Designing a Minibinder for the Kinase RsbW

The most distinctive residue of this site is a helical leucine, a hydrophobic spot among many charged side chains. It belongs to the target, the serine/threonine-protein kinase RsbW from Bacteroidales. All structures and binding effects described here came from computation, with nothing measured.

Target sequence: MDKLEFSIASEIGNIVKVENFIDYFSDVYNVEPDVFGKISLCVIEAVNNAILYGNKLDSSKYVKFLVYEEEKRLFVAVKDEGEGFDYSYIPDPTLPDNIEKDAGRGLYLMKTLSDDLIFEDGGSKVTMVFNL

Starting binder, 94 residues: NEIARRVRRRIRSFMDMLRRLRISDIRLLRFIIDVFADQILQRLRASGYDVDVDADFDEDSGEFSQVISIYLDGDFDLRIERYSQDLSDSLLRR

Computed backbone of the complex, before any changes:
Amino acid sequence: MDKLEFSIASEIGNIVKVENFIDYFSDVYNVEPDVFGKISLCVIEAVNNAILYGNKLDSSKYVKFLVYEEEKRLFVAVKDEGEGFDYSYIPDPTLPDNIEKDAGRGLYLMKTLSDDLIFEDGGSKVTMVFNL
Amino acid sequence: NEIARRVRRRIRSFMDMLRRLRISDIRLLRFIIDVFADQILQRLRASGYDVDVDADFDEDSGEFSQVISIYLDGDFDLRIERYSQDLSDSLLRR
Repeated sequence: MDKLEFSIASEIGNIVKVENFIDYFSDVYNVEPDVFGKISLCVIEAVNNAILYGNKLDSSKYVKFLVYEEEKRLFVAVKDEGEGFDYSYIPDPTLPDNIEKDAGRGLYLMKTLSDDLIFEDGGSKVTMVFNL
Repeated sequence: NEIARRVRRRIRSFMDMLRRLRISDIRLLRFIIDVFADQILQRLRASGYDVDVDADFDEDSGEFSQVISIYLDGDFDLRIERYSQDLSDSLLRR
């Protein structure tokens, strides 16, 4: 199966296009409902991070997606045009000292729900992996 | 209504995910539910719907119940309930 590519300008209003894309590739790869739940939740958080913290709502910058399947594993990559971040520490948002909403919420969710999490380009590209 | 269809798919798949994960850590469970609720609210508010969220946590029993009340021009209420693991397969839908 060839890889699927998609991109959006960094505007919150474009998240609906991401939801459409998630529906589409989930149907292409016959994703089971529980895995669709994981993918939907994680990918939208990754997009929010990319728009808000990566591209900082600069509508001239894009969030790019790459989706492919390999040996019953679905790879969903989300890349922004930001400077990246230190992903060596992902704080637990359920602890009292970590109440603030920030990019760490989405990263913790992705680490918790995906079967593997790969950071590239200094953190500006994250690939979530889901067992099908 | 296409928005309602997408929200129902999200809710059903979210509940199926929770049922299969069998999360016993209440703080983690609440975190995941809160993220999901935020995403649904963001989507619906961006579409101009009036939405409300209530959550109740029973600290004595360790059970969690969250109600997301969604009003789509008076046509539609969605309710998510999560009680104990023994009741996690129970979905309330109107």

That leucine, the target's Leu41, met Phe14 from the binder's first helix and Val35, Phe36 and Gln39 from its second. Each mutant was made from the best design so far, initially the starting binder, and every change refers to the binder.

(1) Scoring of Arg9Leu+Arg20Val+Asp38Pro+Arg43Glu against the target placed its predicted binding far below the best design so far. No reliable pose emerged. The original residues had all formed salt bridges to the target: Arg9 with Asp23 and Asp27, Arg20 with Asp34, Asp38 with Arg105, and Arg43 with Glu19. Losing them together probably hurt, and proline may also have distorted the second helix.

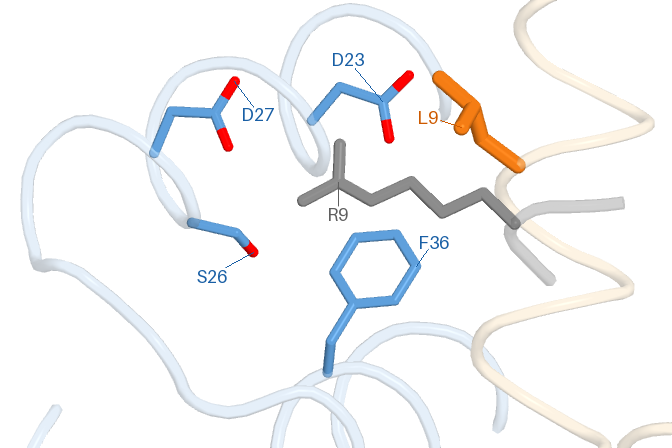
Arg9Leu is laid onto the earlier pose near target Asp23, Asp27 and Phe36, with the old side chain gray, the new one orange and target residues blue. Here and below, any dashes link polar atoms that lie close in one sampled model; a bond that most other predictions lack is treated as absent in the text.

(2) Following Arg9Asn+Ile32Val+Val35Phe+Gln39Glu, the complex was predicted to be far less stable. The binder's position was uncertain. Val35 had rested against the target's Leu41, Glu45 and Arg105, where a ring may not fit. Gln39 had hydrogen-bonded to that same Glu45, which a glutamate would tend to repel. Asn9 lacked arginine's charge, while Ile32 had only grazed the target.

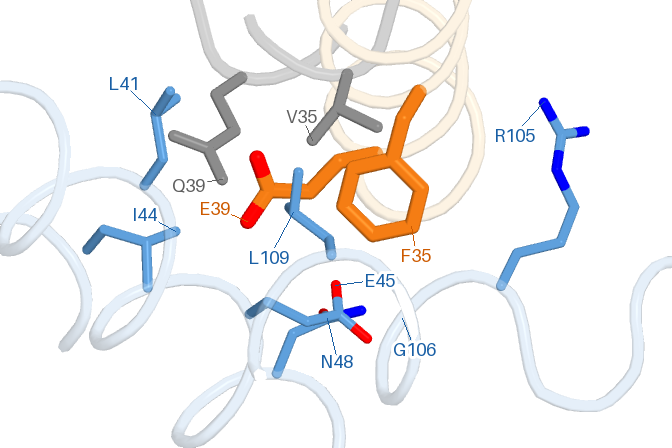
Val35Phe and Gln39Glu are shown with target Leu41, Ile44, Glu45 and Arg105.

(3) With Arg6Ser+Met17Tyr+Gln39Ser+Arg43Met, the binder appeared in the model to bind far less tightly. Its pose shifted. Tyr17 lay on the target's Phe36, Ser40 and Leu41, whereas methionine had lain on Asp34 and Lys38. Ser6 made no lasting contact, Ser39 lost glutamine's hydrogen bonds, and Met43 met target Ile12 in place of Glu19. The binder's unchanged Arg9 also lost its salt bridges, suggesting that the shift pulled charged partners apart.

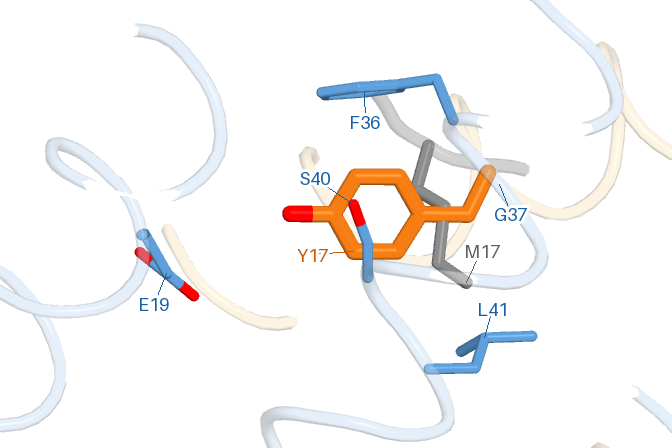
Met17Tyr is shown near target Phe36, Ser40 and Leu41, with the old binder laid onto the new pose.

(4) Scoring of Ser13Arg+Arg20Gly+Asp38His put its predicted binding below the best design so far. Arg13 gained a salt bridge to the target's Asp23, but the binder's Arg6 lost its own, so the arginines may have competed. Gly20 and His38 gave up the bridges to target Asp34 and Arg105. New contacts from binder Arg10 and Gln42 apparently did not compensate.

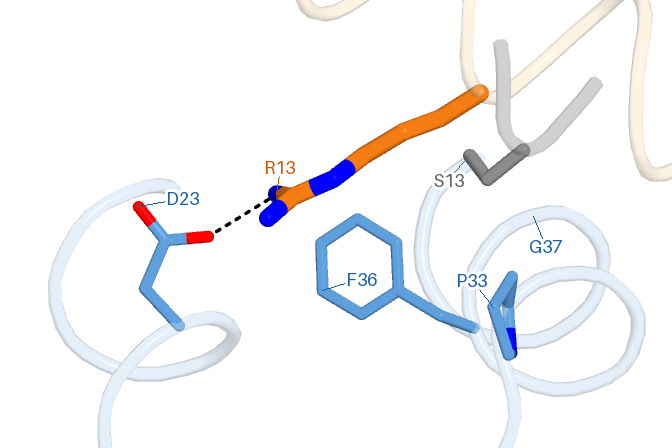
Ser13Arg is shown with target Asp23, Pro33 and Phe36.

(5) Following Arg10Gln+Phe14Thr+Met17Arg+Gln42Phe, the modelled complex was much less stable. No dependable arrangement was found. Threonine was probably too short to cover the target's Leu41 as Phe14 had, and Arg17 brought a positive charge to where methionine had touched target Lys38. Arg10 had leaned on target Ser40, and Gln42 had made only glancing contacts.

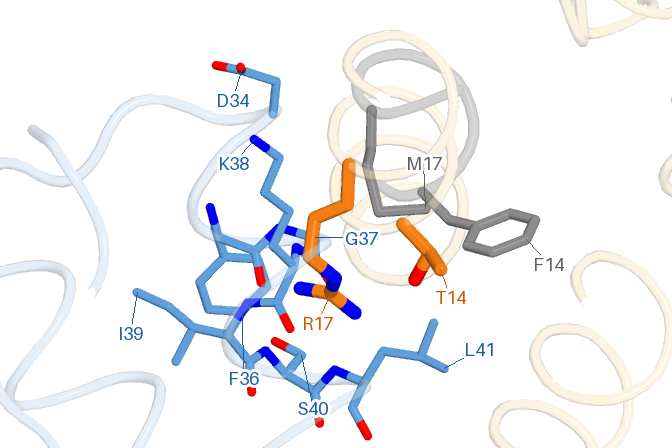
Met17Arg and Phe14Thr are laid onto the earlier pose near target Asp34, Lys38 and Leu41.

(6) With Arg6Tyr+Met17Lys+Leu28Val+Phe36Gln, the binder was expected to bind much less tightly. Its placement was unresolved. Arg6 had bonded to the target's Asn20 and Asp23, and Leu28 had touched Thr112. Plausible costs were another positive charge near target Lys38 and the loss of the binder's Phe36 ring from target Leu41.

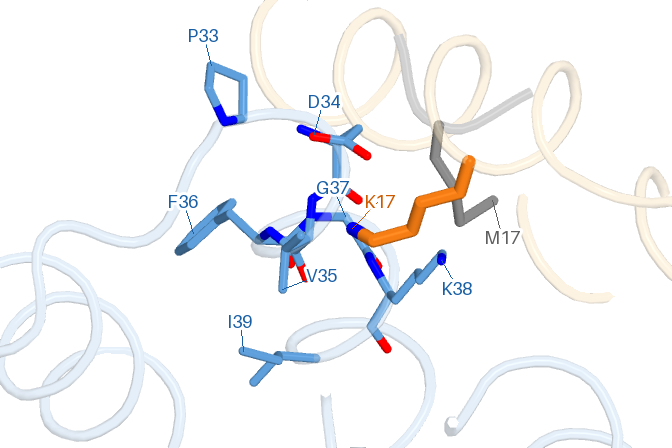
Met17Lys is laid onto the earlier pose near target Asp34, Gly37 and Lys38.

(7) Scoring of Arg9Lys+Ser13Asn+Phe31Leu+Gln42Leu placed its predicted binding below the best design so far. Leu31 kept the ring's target partners, Pro93, Thr94, Arg105, Tyr108 and Leu109, and Leu42 settled on Ile12. However, Asn13 lost target Pro33, and Lys9 held Asp23 but lost Asp27 and Phe36. Arginine's broader charged group may be better at spanning both aspartates.

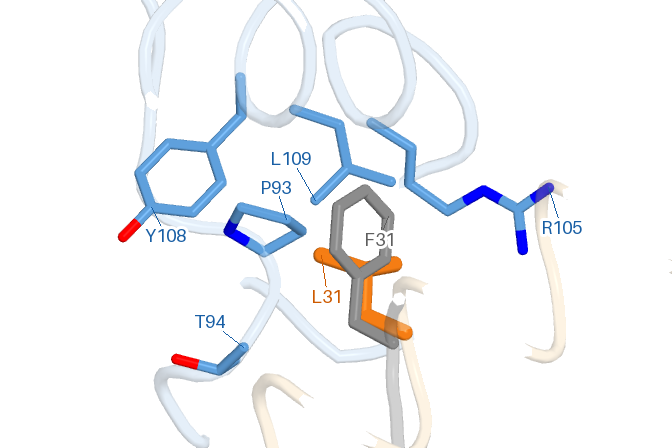
Phe31Leu is shown with target Pro93, Thr94, Arg105, Tyr108 and Leu109.

(8) Following Arg6Lys+Arg10Lys+Phe14Met, the computed complex was less stable. Lys6 retained the bonds to the target's Asn20 and Asp23, and Lys10 added a salt bridge to Glu19 and a hydrogen bond to Ser40. Met14, though, no longer reached target Leu41. That lost hydrophobic contact was the likeliest cost, although it was not tested alone.

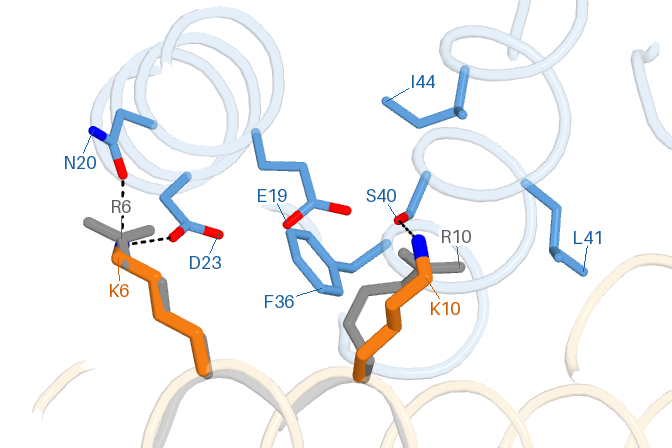
Arg10Lys and Arg6Lys are shown with target Glu19, Asn20, Asp23 and Ser40.

(9) With Arg6Phe+Phe14Tyr+Gln39Lys, the binder appeared in the model to bind far less tightly. Phe6 traded its polar bonds for packing on the target's Glu19, and Tyr14 left Leu41. Lys39 still touched target Ile44 but lost the hydrogen bonds to Glu45 and the Leu41 backbone. Glutamine's amide can both donate and accept such bonds, which may explain its fit here.

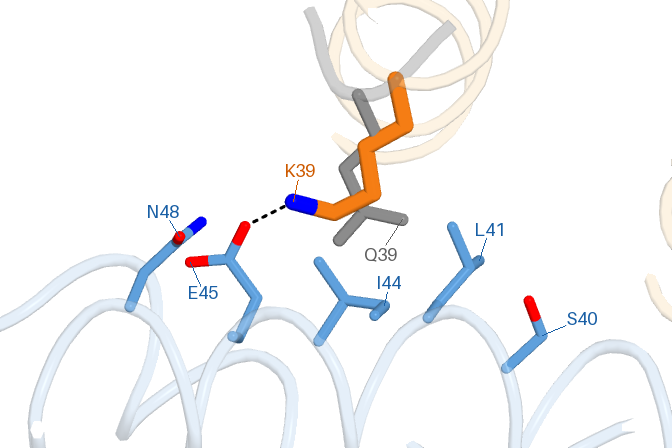
Gln39Lys is shown with target Leu41, Ile44 and Glu45.

(10) Scoring of Arg6Ile+Ser13His+Val35Arg+Asp56Phe put its predicted binding well below the best design so far, by a large margin. Arg35 formed a salt bridge with the target's Glu45, but left Leu41 and came close to Arg105, whose like charge probably repelled it. His13 kept serine's partners, while Ile6 and the loop residue Phe56 had no steady contact. Binder Arg9 also lost target Asp27 and Phe36.

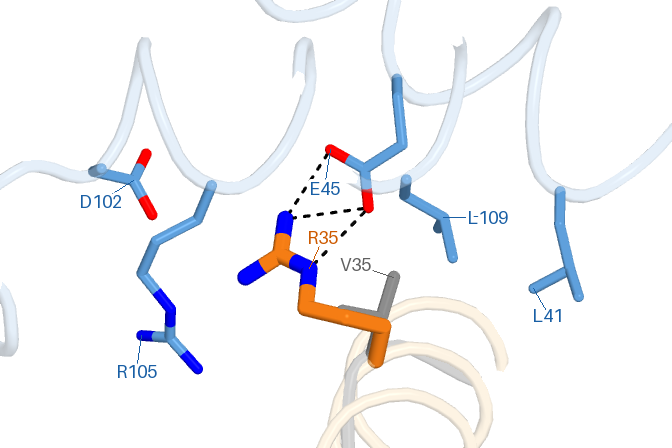
Val35Arg is shown with target Leu41, Glu45, Arg105 and Leu109.

(11) Following Arg9Trp+Arg10Trp+Val35Trp+Gln42Tyr, the complex was predicted to be far less stable. No trustworthy pose was obtained. The rings at 9 and 10 removed positive charge near the target's Glu19, Asp23 and Asp27. Trp35 may have overfilled the space between target Leu41, Glu45 and Arg105, while the role of Tyr42 was unclear.

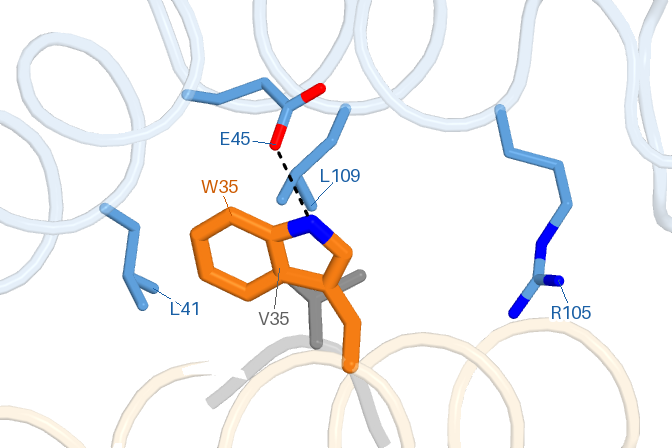
Val35Trp is shown with target Leu41, Glu45, Arg105 and Leu109.

(12) With Met17Gln+Leu21Tyr+Phe31Ile, the binder was expected to bind much less tightly. Gln17 and Tyr21 gained hydrogen bonds to the target backbone at Pro33 and Asp34, respectively. Yet Ile31 lost target Tyr108 and Leu109, perhaps because it reached less far than phenylalanine or leucine. Binder Arg9 again let go of target Asp27 and Phe36.

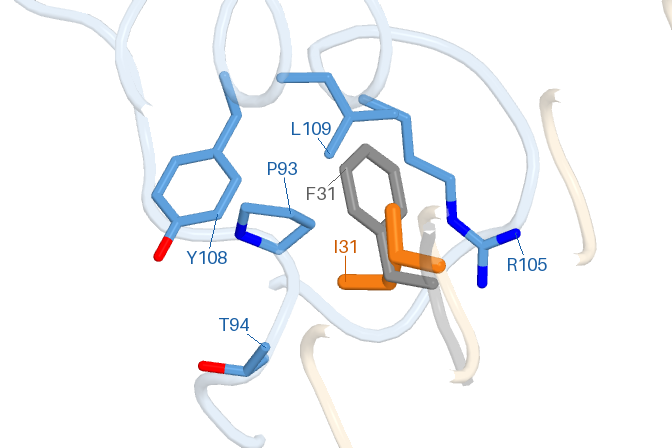
Phe31Ile is shown with target Pro93, Thr94, Arg105, Tyr108 and Leu109.

(13) Scoring of Arg6Ile+Ser13Gly+Asp16Ala+Leu21Arg placed its predicted binding above the best design so far. Ala16 packed on the target's Pro33 and Asp34, removing a like charge beside Asp34. Arg21 hydrogen-bonded to the backbone of target Thr112 and touched Leu113, whereas leucine had rested on Lys38. Ile6 lay on target Glu19, and tiny Gly13 may have let the helix sit closer. Since Arg6Ile also occurred in mutant 10, its effect remained uncertain. No single change could be credited, and all four were carried forward.

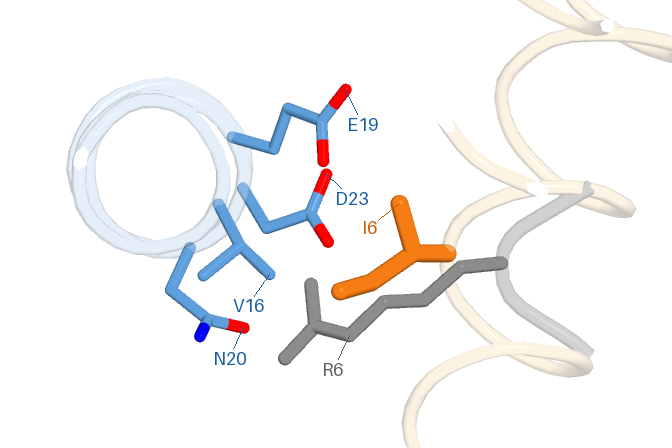
Arg6Ile is shown with target Val16, Glu19, Asn20 and Asp23.

(14) Following Arg5Met+Arg9Glu+Arg10Lys+Gln39Ala, the modelled complex was far less stable. It had no well-defined pose. Glu9 put a negative charge where arginine had bridged the target's Asp23 and Asp27, a likely source of repulsion, and Ala39 could not supply glutamine's hydrogen bonds. Lys10 preserved the charge near target Ser40, and Arg5 had made no lasting contact.

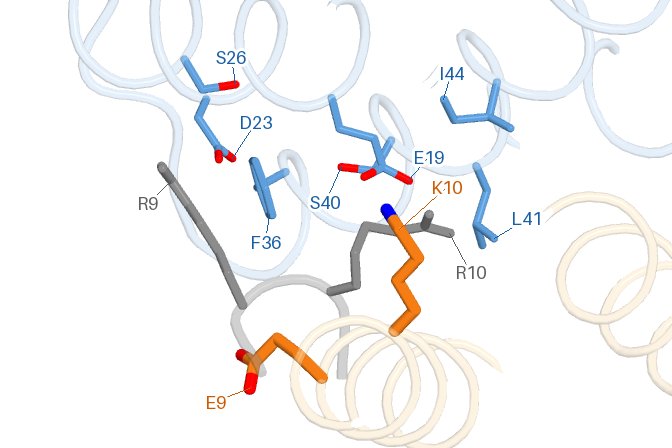
Arg10Lys and Arg9Glu are shown with target Glu19, Asp23, Phe36 and Ser40.

(15) With Phe14Met+Arg20Asn+Arg21Ala+Gln39Gly, the binder appeared in the model to bind less tightly. Met14 again left the target's Leu41, and Asn20 reduced the salt bridge with target Asp34 to a hydrogen bond. Ala21 and Gly39 lost their contacts altogether, presumably for lack of reach.

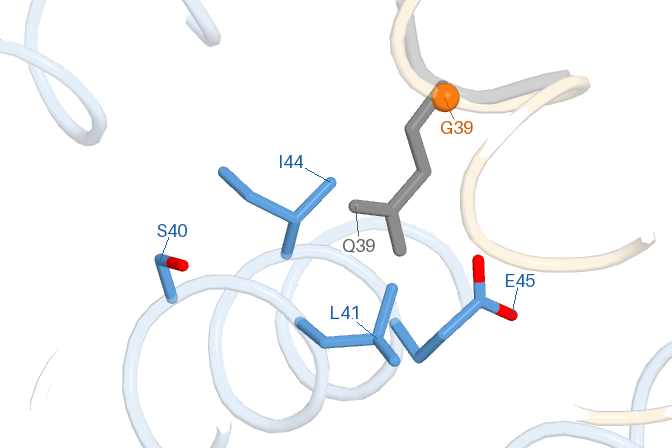
Gln39Gly is shown with target Leu41, Ile44 and Glu45.

(16) Scoring of Arg43Leu+Ile70Pro+Glu81Gly put its predicted binding above the best design so far. Leu43 kept arginine's packing on the target's Val16 and Glu19 but gave up the salt bridge. Binder Arg10 took over that bridge, Arg5 paired with target Asp23, and Gln42 packed on target Ile15. Leucine may suit the hydrophobic Val16, but Pro70 and Gly81 lay off the interface, so contacts could not explain their part. All three changes were kept.

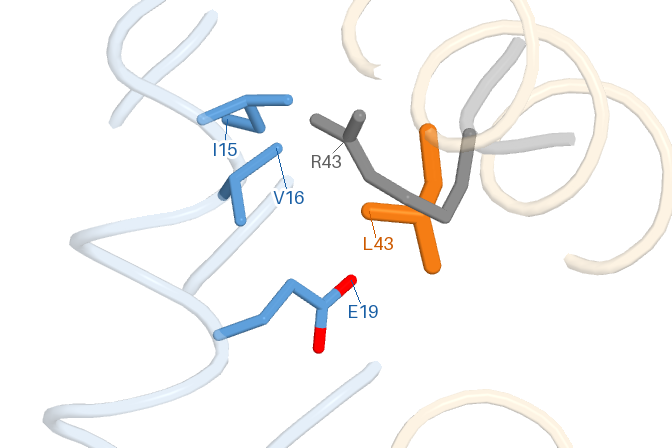
Arg43Leu is shown with target Ile15, Val16 and Glu19.

Mutant 16 was the best design overall, with a confidently modelled interface and better predicted binding than the start. It carried Arg6Ile+Ser13Gly+Asp16Ala+Leu21Arg+Arg43Leu+Ile70Pro+Glu81Gly.

Final sequence: NEIARIVRRRIRGFMAMLRRRRISDIRLLRFIIDVFADQILQLLRASGYDVDVDADFDEDSGEFSQVISPYLDGDFDLRIGRYSQDLSDSLLRR

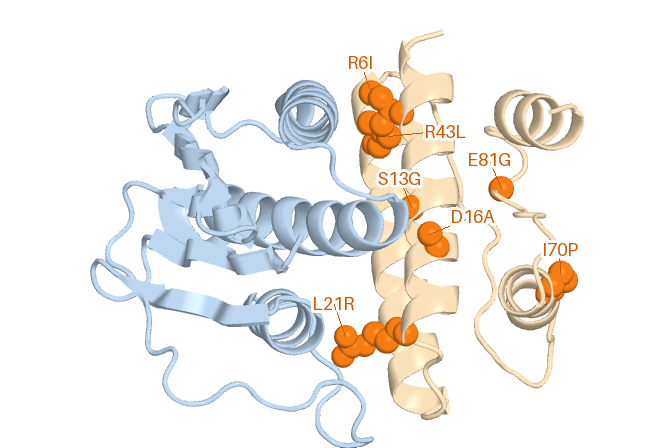
The whole final complex is shown with the target pale blue, the binder pale orange and the side chains that differ from the start as orange spheres.

Because changes always came in groups, what this target wants could only be inferred. The predictions favored covering its Leu41 with the binder's Phe14, Met17, Val35 and Phe36, and placing binder Phe31 against target Tyr108 and Leu109. Around this hydrophobic center, they favored binder Arg9 for target Asp23 and Asp27, Arg10 for Glu19, Arg20 for Asp34, Asp38 for Arg105, and Gln39 for Glu45 and the Leu41 backbone. Small residues at binder positions 13 and 16, arginine at 21, and aliphatic side chains at 6 and 43 accompanied the predicted gains.

The predictions disfavored replacing the binder's Arg9, Phe14 or Gln39, putting bulky residues at 35, and setting like charges beside the target's aspartates, Lys38 or Arg105. They favored preserving the central packing and charge pairs over adding new polar bonds at their expense.